Client: The target is a probable sigma factor from Rhodococcus that includes region 2. Where does my 79-residue minibinder sit on it?

Target sequence: MNDDEVLAHRFEENRTHLSAVAYRMLGSISEAEDAVQEGWLRLSRAETSDVENLPGWLTTVVARVSCSTR

Starting binder: SILEDMAFLRNVLPEVSIFYNQEAAKLEKKIAKAKGKSGKEAKKLEKELKDLLEEHKELSEDFPEIFKEKQAEEDALNQ

Modelled complex:
Amino acid sequence: MNDDEVLAHRFEENRTHLSAVAYRMLGSISEAEDAVQEGWLRLSRAETSDVENLPGWLTTVVARVSCSTR
Amino acid sequence: SILEDMAFLRNVLPEVSIFYNQEAAKLEKKIAKAKGKSGKEAKKLEKELKDLLEEHKELSEDFPEIFKEKQAEEDALNQ
Repeated sequence: MNDDEVLAHRFEENRTHLSAVAYRMLGSISEAEDAVQEGWLRLSRAETSDVENLPGWLTTVVARVSCSTR
Repeated sequence: SILEDMAFLRNVLPEVSIFYNQEAAKLEKKIAKAKGKSGKEAKKLEKELKDLLEEHKELSEDFPEIFKEKQAEEDALNQ
């Protein structure tokens, strides 16, 4: 499994939680989907090899993006 | 419900704080090591720590606004 496939798998493990955070902050399904997609884009661009708490990293990014979208 | 949204989001706050605290602790250890070896590396890491702490502060200031907005919406429904 290459690095992109591992990242996608790790992201998908968190998608339901990330969607719940975004939706409950934004109140809009389309805006929540956009925030979660931005979380994926940032994960795919970031150096996260030394991040031990990836769920926390993702939740934090989506929360920050959702605050900015408001 | 609005109250359920607020309760869920209150659980997000500690999740975010744990992440920032973990990352800050890692940077502090790296800074301590760098000070014995390379002042240039130590300054780079200190800037990374400063940026991380500012990011956490900004998010911590934004979350109360969300709770205030949701509380006002709940109050309006109850009149």

Consultant: Two binder helices lie across a mostly helical site, which includes the target's stretches from His17 to Met25 and from Asp50 to Arg70. All the structures and binding changes here come from computational prediction, with nothing measured.

Client: What happens if binder Glu15 goes to Thr?

Consultant: Glu15, in the first helix, rests against the target's His17 and Thr59 and hydrogen-bonds to both. The variant performs about the same in silico, so the starting design remains the running best. Thr15 touches Thr59 but gives up His17 and the hydrogen bonds, which suggests that a small polar side chain can fit without them.

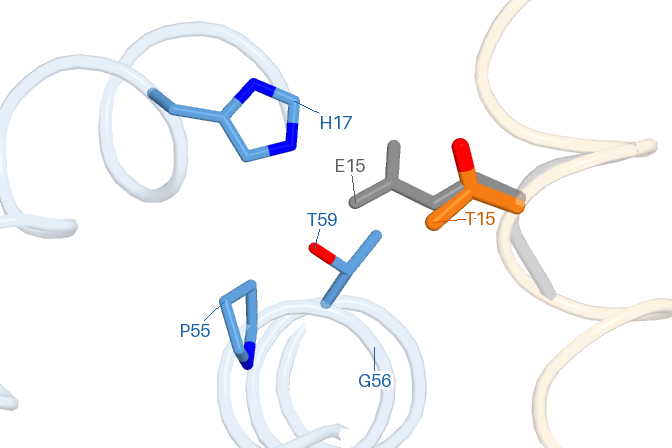
Binder Glu15 to Thr beside target His17 and Thr59, with the old side chain gray, the new one orange and target residues blue. Throughout, dashed lines are the polar contacts of just the one model drawn; the discussion ignores those that don't recur across predictions.

Client: What about Glu46 to Gln together with Lys70 to Tyr?

Consultant: Both are in the binder's second helix. Glu46 has no lasting contact with the target, while Lys70 hydrogen-bonds to the backbone of target Arg24. This variant is a better predicted binder and becomes the running best. Tyr70 keeps that bond, and Gln46 stays off the interface. Binder Phe8 gains target His17, and binder Ile66 reaches target Met25 as binder Leu9 loses it. The rearranged packing may help, but neither substitution can be credited alone.

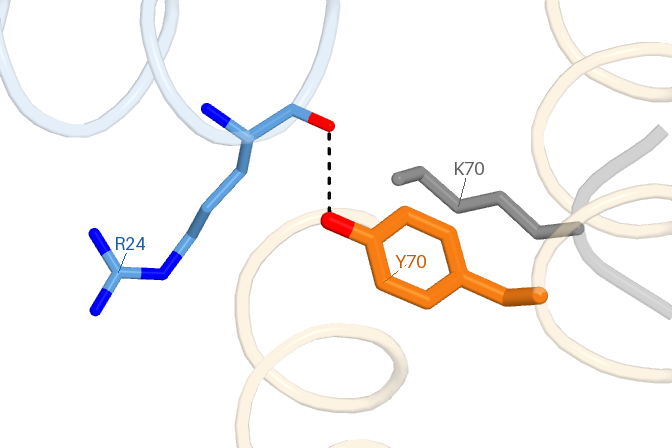
Binder Lys70 to Tyr beside target Arg24.

Client: And taking that Tyr70 to Trp?

Consultant: Tyr70 holds the hydrogen bond to target Arg24's backbone, and replacing it with Trp is expected to hurt badly. Trp70 lies against Arg24 without that bond. Binder Leu9 trades target Arg24 for Met25, while binder Val12 loses target Val21 and binder Ile66 loses Met25. The larger ring probably unsettles the surrounding packing, and Tyr70 stays.

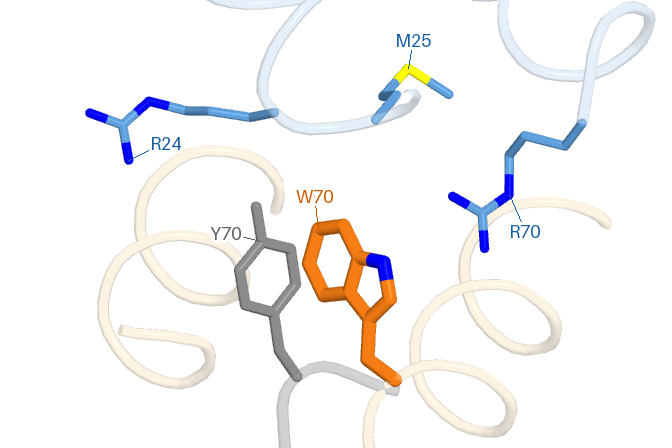
Binder Tyr70 to Trp near target Arg24, Met25 and Arg70.

Client: How does Glu15 to Asp fare alongside Leu59 to Ala?

Consultant: Glu15 bonds to target His17 and Thr59, and Leu59, in the second helix, sits against target Ala63, Arg64 and Cys67. The pair underperforms severely in silico, with no reliable bound arrangement. Shortening both side chains could cost polar reach and nonpolar contact, though their shares can't be separated.

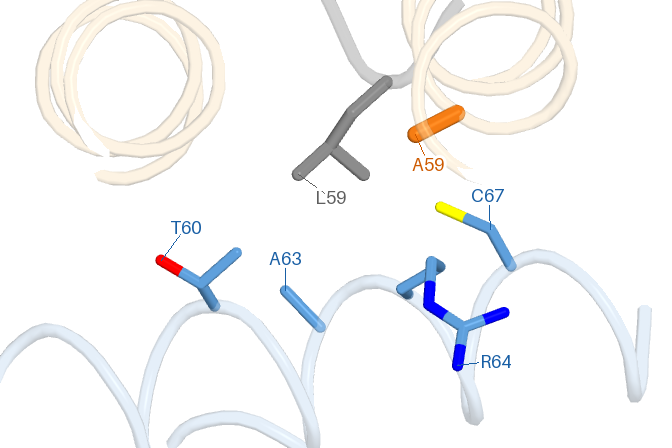
Binder Leu59 to Ala near target Thr60, Ala63, Arg64 and Cys67.

Client: What does Val12 to Tyr do?

Consultant: Val12, on the first helix, makes a nonpolar contact with target Val21. The variant is a far poorer predicted binder and can't be placed on the target with confidence. A space that suits valine is probably too tight for a tyrosine ring.

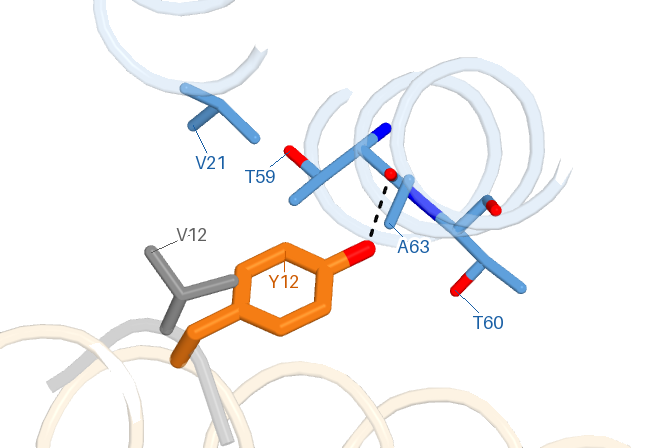
Binder Val12 to Tyr among target Val21, Thr59, Thr60 and Ala63.

Client: And Glu55 to Arg?

Consultant: Glu55, on the second helix, lies along target Arg64 and forms a salt bridge with it. This substitution is expected to hurt greatly, and the binder's position becomes uncertain. The likely cause is charge reversal, which puts a positive side chain beside a positive partner.

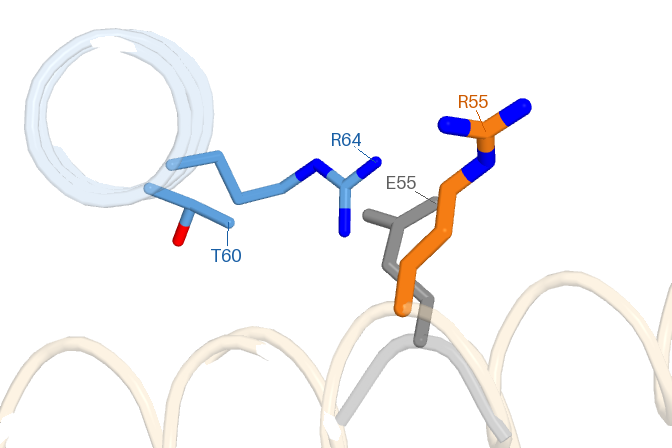
Binder Glu55 to Arg near target Thr60 and Arg64, with the variant overlaid on the earlier design's pose.

Client: Suppose Glu15 to Asp comes with Tyr70 to Ala.

Consultant: Both original residues make hydrogen bonds, Glu15 to target His17 and Thr59, and Tyr70 to target Arg24's backbone. In silico the variant underperforms by a wide margin, and no dependable complex emerges. Asp has less reach and Ala has no side-chain donor, so both attachments may suffer. Asp15 also appeared in the earlier pair with Ala59, but neither variant isolates it.

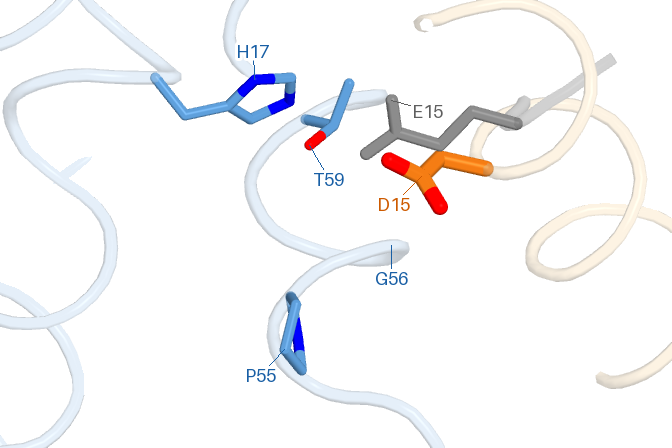
Binder Glu15 to Asp near target His17, Pro55, Gly56 and Thr59.

Client: What about Asp62 to Gly?

Consultant: Asp62, in the second helix, leans on target Cys67. The variant outperforms the running best in silico and takes its place, carrying Gln46 and Tyr70 along. Gly62 only grazes Cys67, so no new contact explains the gain. Removing a charge from beside a fairly nonpolar residue might outweigh glycine's usual cost to a helix.

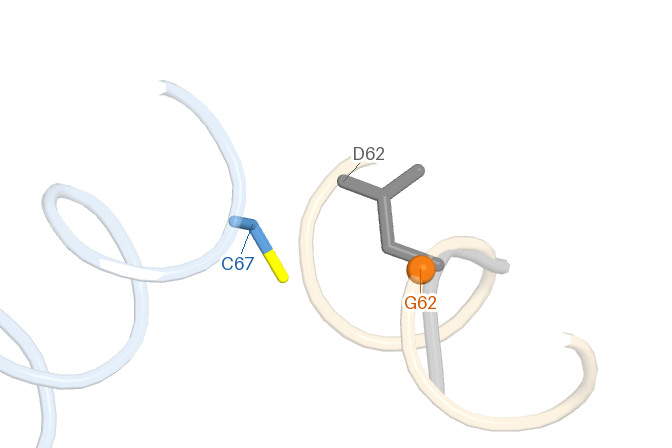
Binder Asp62 to Gly beside target Cys67.

Client: From there, how does Leu59 to Asp do?

Consultant: Leu59 now rests on target Ala63 and Arg64. With Asp there, the design is a much poorer predicted binder, with no trustworthy placement. An acid near arginine might look attractive, but leucine probably serves to cover Ala63 and the hydrocarbon part of Arg64, where burying a charge would be costly.

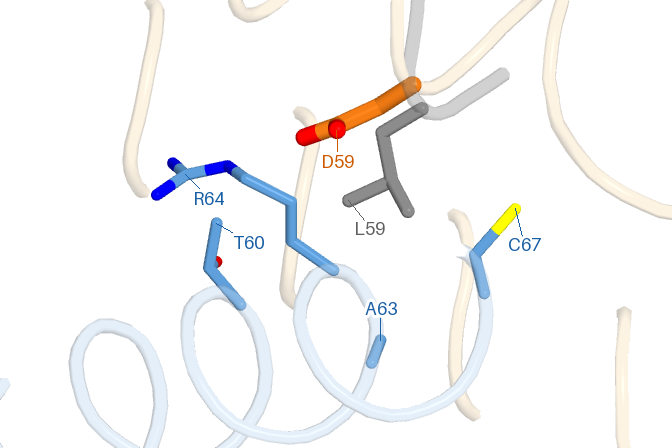
Binder Leu59 to Asp near target Thr60, Ala63, Arg64 and Cys67.

Client: And Tyr20 to Leu?

Consultant: Tyr20, in the first helix, lies against target Thr60. This substitution is expected to hurt. Leu20 still meets Thr60, and binder Val16 picks up target Thr59 and Thr60, but binder Gln22 no longer nestles against target Asn53. Losing the broad ring may shift how the helix sits, in a way the added contacts don't repay.

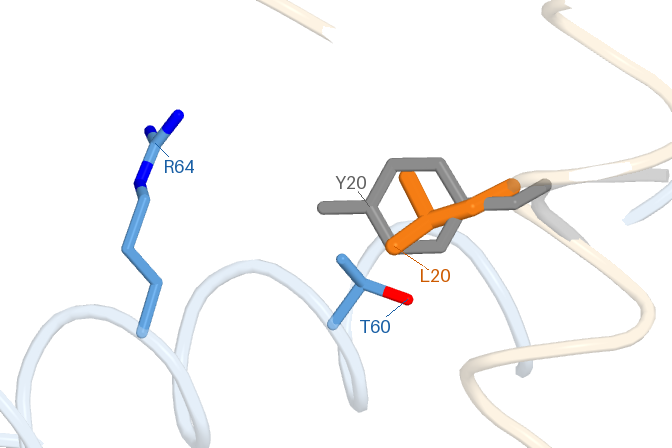
Binder Tyr20 to Leu near target Thr60 and Arg64.

Client: What if Tyr20 to Leu is combined with Ile66 to Val?

Consultant: Tyr20 covers target Thr60, and Ile66, in the second helix, touches target Met25 and Arg70. The combination underperforms the running best in silico. Both new residues keep those partners, while binder Val16 gains target Thr59 and Thr60, and binder Phe63 gains target Ala63. However, binder Glu15 loses its packing against target His17, and binder Gln22 loses both packing and hydrogen bonding with target Asn53. Those losses may outweigh the gains. Leu20 is already unfavorable alone, and Val66 doesn't rescue it.

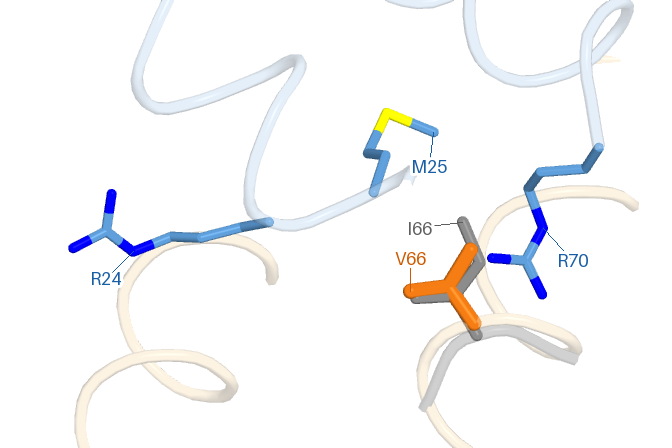
Binder Ile66 to Val near target Arg24, Met25 and Arg70.

Client: How about Glu23 to Arg?

Consultant: Glu23, on the first helix, just brushes target Val51. The result is a far poorer predicted binder. Arg23 makes only glancing contact with target Trp57, and binder Gln22 stops resting against target Asn53. Such small changes hardly explain so large a drop, although the reversed charge could contribute.

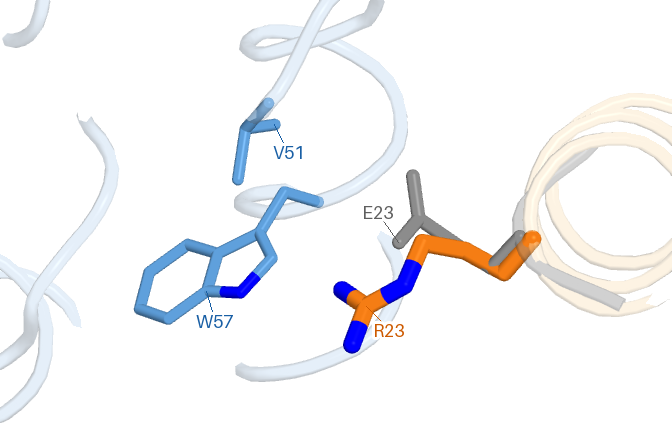
Binder Glu23 to Arg near target Val51 and Trp57.

Client: What happens with Glu15 to Leu?

Consultant: Glu15 still touches and hydrogen-bonds to target His17 and Thr59. Leucine is expected to hurt substantially, leaving the binding geometry unresolved. Since Thr was tolerated without those bonds, their loss alone is an unlikely explanation. A bulkier, wholly nonpolar branched side chain may fit this polar patch poorly.

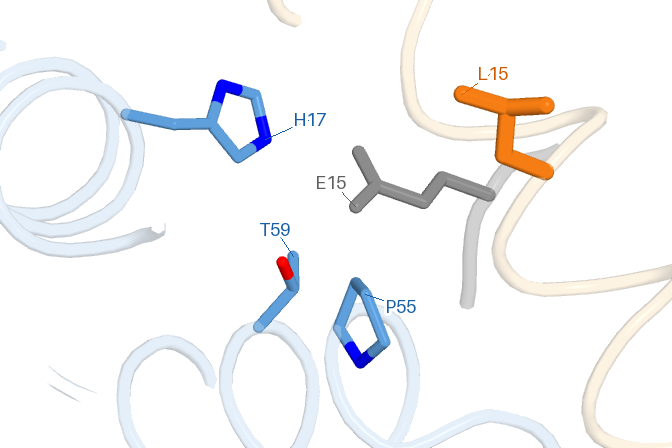
Binder Glu15 to Leu near target His17, Pro55 and Thr59, with the variant overlaid on the earlier design's pose.

Client: And Met6 to Gln?

Consultant: Met6 sits early in the first helix and has no persistent contact with the target. The variant underperforms sharply in silico and lacks a convincing docked position. Interface contacts don't explain this. Methionine may support the binder's own fold.

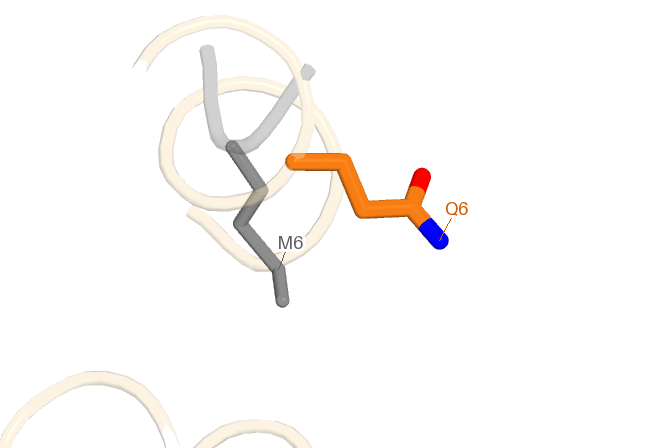
Binder Met6 to Gln, with no target residue close enough to be drawn.

Client: What about Glu23 to Arg plus Leu59 to Asp?

Consultant: Glu23 skims target Val51, while Leu59 covers target Ala63 and Arg64. Together the substitutions give a much poorer predicted binder whose placement is unclear. Each was strongly unfavorable alone, and their opposite charge changes apparently don't compensate.

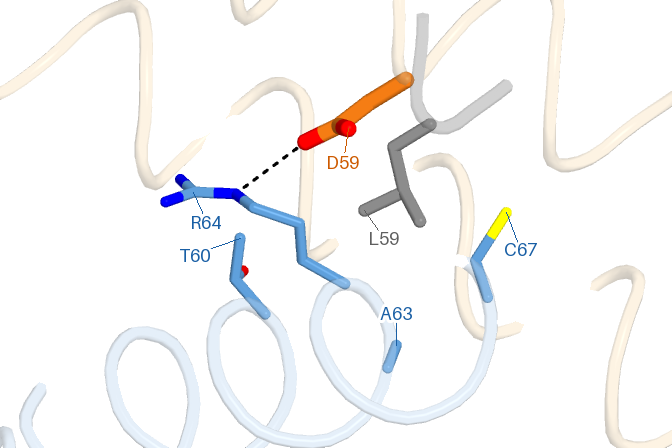
Binder Leu59 to Asp, with target Thr60, Ala63, Arg64 and Cys67 drawn.

Client: How does Phe63 to Ile fare?

Consultant: Binder Phe63, in the second helix, presses against target Met25. Predicted binding is essentially unchanged, so the running best keeps Phe. Ile63 scarcely reaches Met25, and binder Val12 loses target Val21. The aromatic ring seems dispensable here, at least when another nonpolar side chain replaces it.

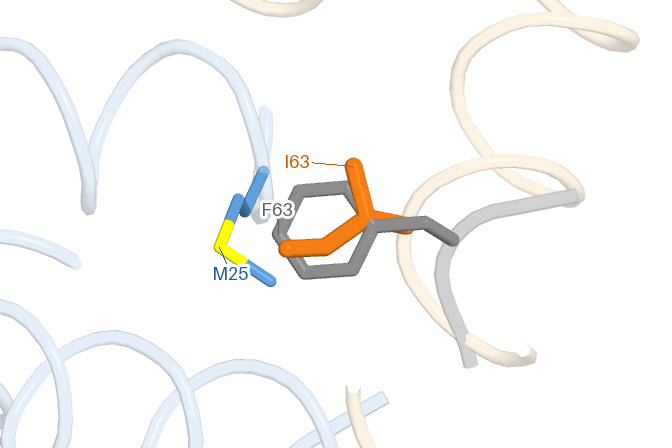
Binder Phe63 to Ile beside target Met25.

Client: And Lys29 to Arg with Leu59 to Asp?

Consultant: Lys29, in the first helix, has no regular partner on the target, whereas Leu59 lies on target Ala63 and Arg64. This variant underperforms heavily in silico, with no well-defined complex. Asp59 did the same alone, so it is the likelier cause, and the effect of Arg29 itself is unknown.

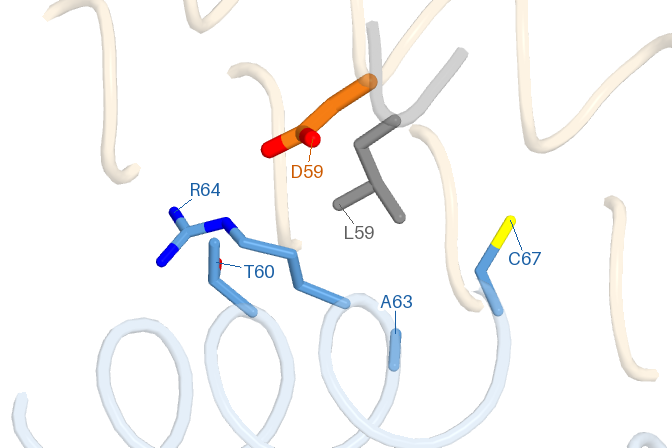
Binder Leu59 to Asp beside target Ala63 and Arg64, with Thr60 and Cys67 also shown.

Client: Which design comes out best overall?

Consultant: The one carrying Glu46 to Gln, Asp62 to Gly and Lys70 to Tyr. It is a far better predicted binder than the start, and its interface is modelled with confidence.

Final binder: SILEDMAFLRNVLPEVSIFYNQEAAKLEKKIAKAKGKSGKEAKKLQKELKDLLEEHKELSEGFPEIFKEYQAEEDALNQ

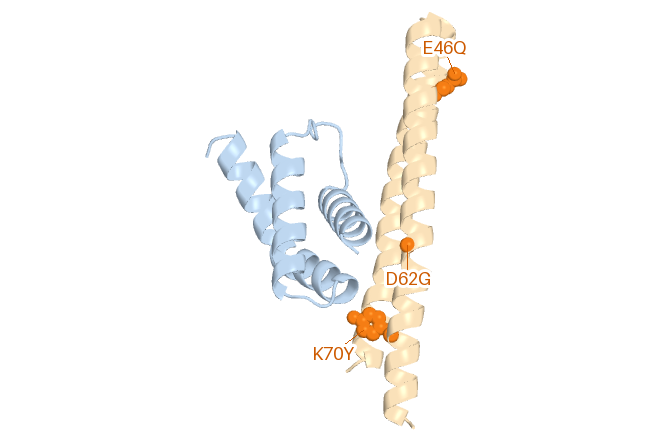
The whole final complex, with the target pale blue, the binder pale orange and the side chains that differ from the start as orange spheres.

Client: So what does this target want from a binder?

Consultant: The predictions favor well-fitted nonpolar packing flanked by polar contacts. On the binder's first helix, that means a compact residue like Val12 against target Val21, and Tyr over Leu at position 20 against target Thr60. Position 15, beside target His17 and Thr59, accepts Glu or Thr. On the second helix, they favor nonpolar Leu59 over target Ala63 and Arg64, and acidic Glu55 paired with that arginine. Gly is preferred to Asp at binder position 62, and Phe or Ile serves at 63. Tyr70, bonded to target Arg24's backbone, is favored in company with Gln46.

Other modelled contacts were never varied, so their importance is less certain. Binder Phe8 covers target His17, Ala20, Val21 and Arg24, and binder Phe19 covers target Gly56, Trp57 and Thr60. Binder Asp5, Lys30 and Glu69 form salt bridges with target Arg24, Asp50 and Arg70, respectively.

In the binder, the predictions argue against added bulk such as Tyr12 or Trp70, against Leu15 and Asp59, and against reversing the charge at 23 or 55. They also favor keeping Met6, even though it has no steady contact with the target.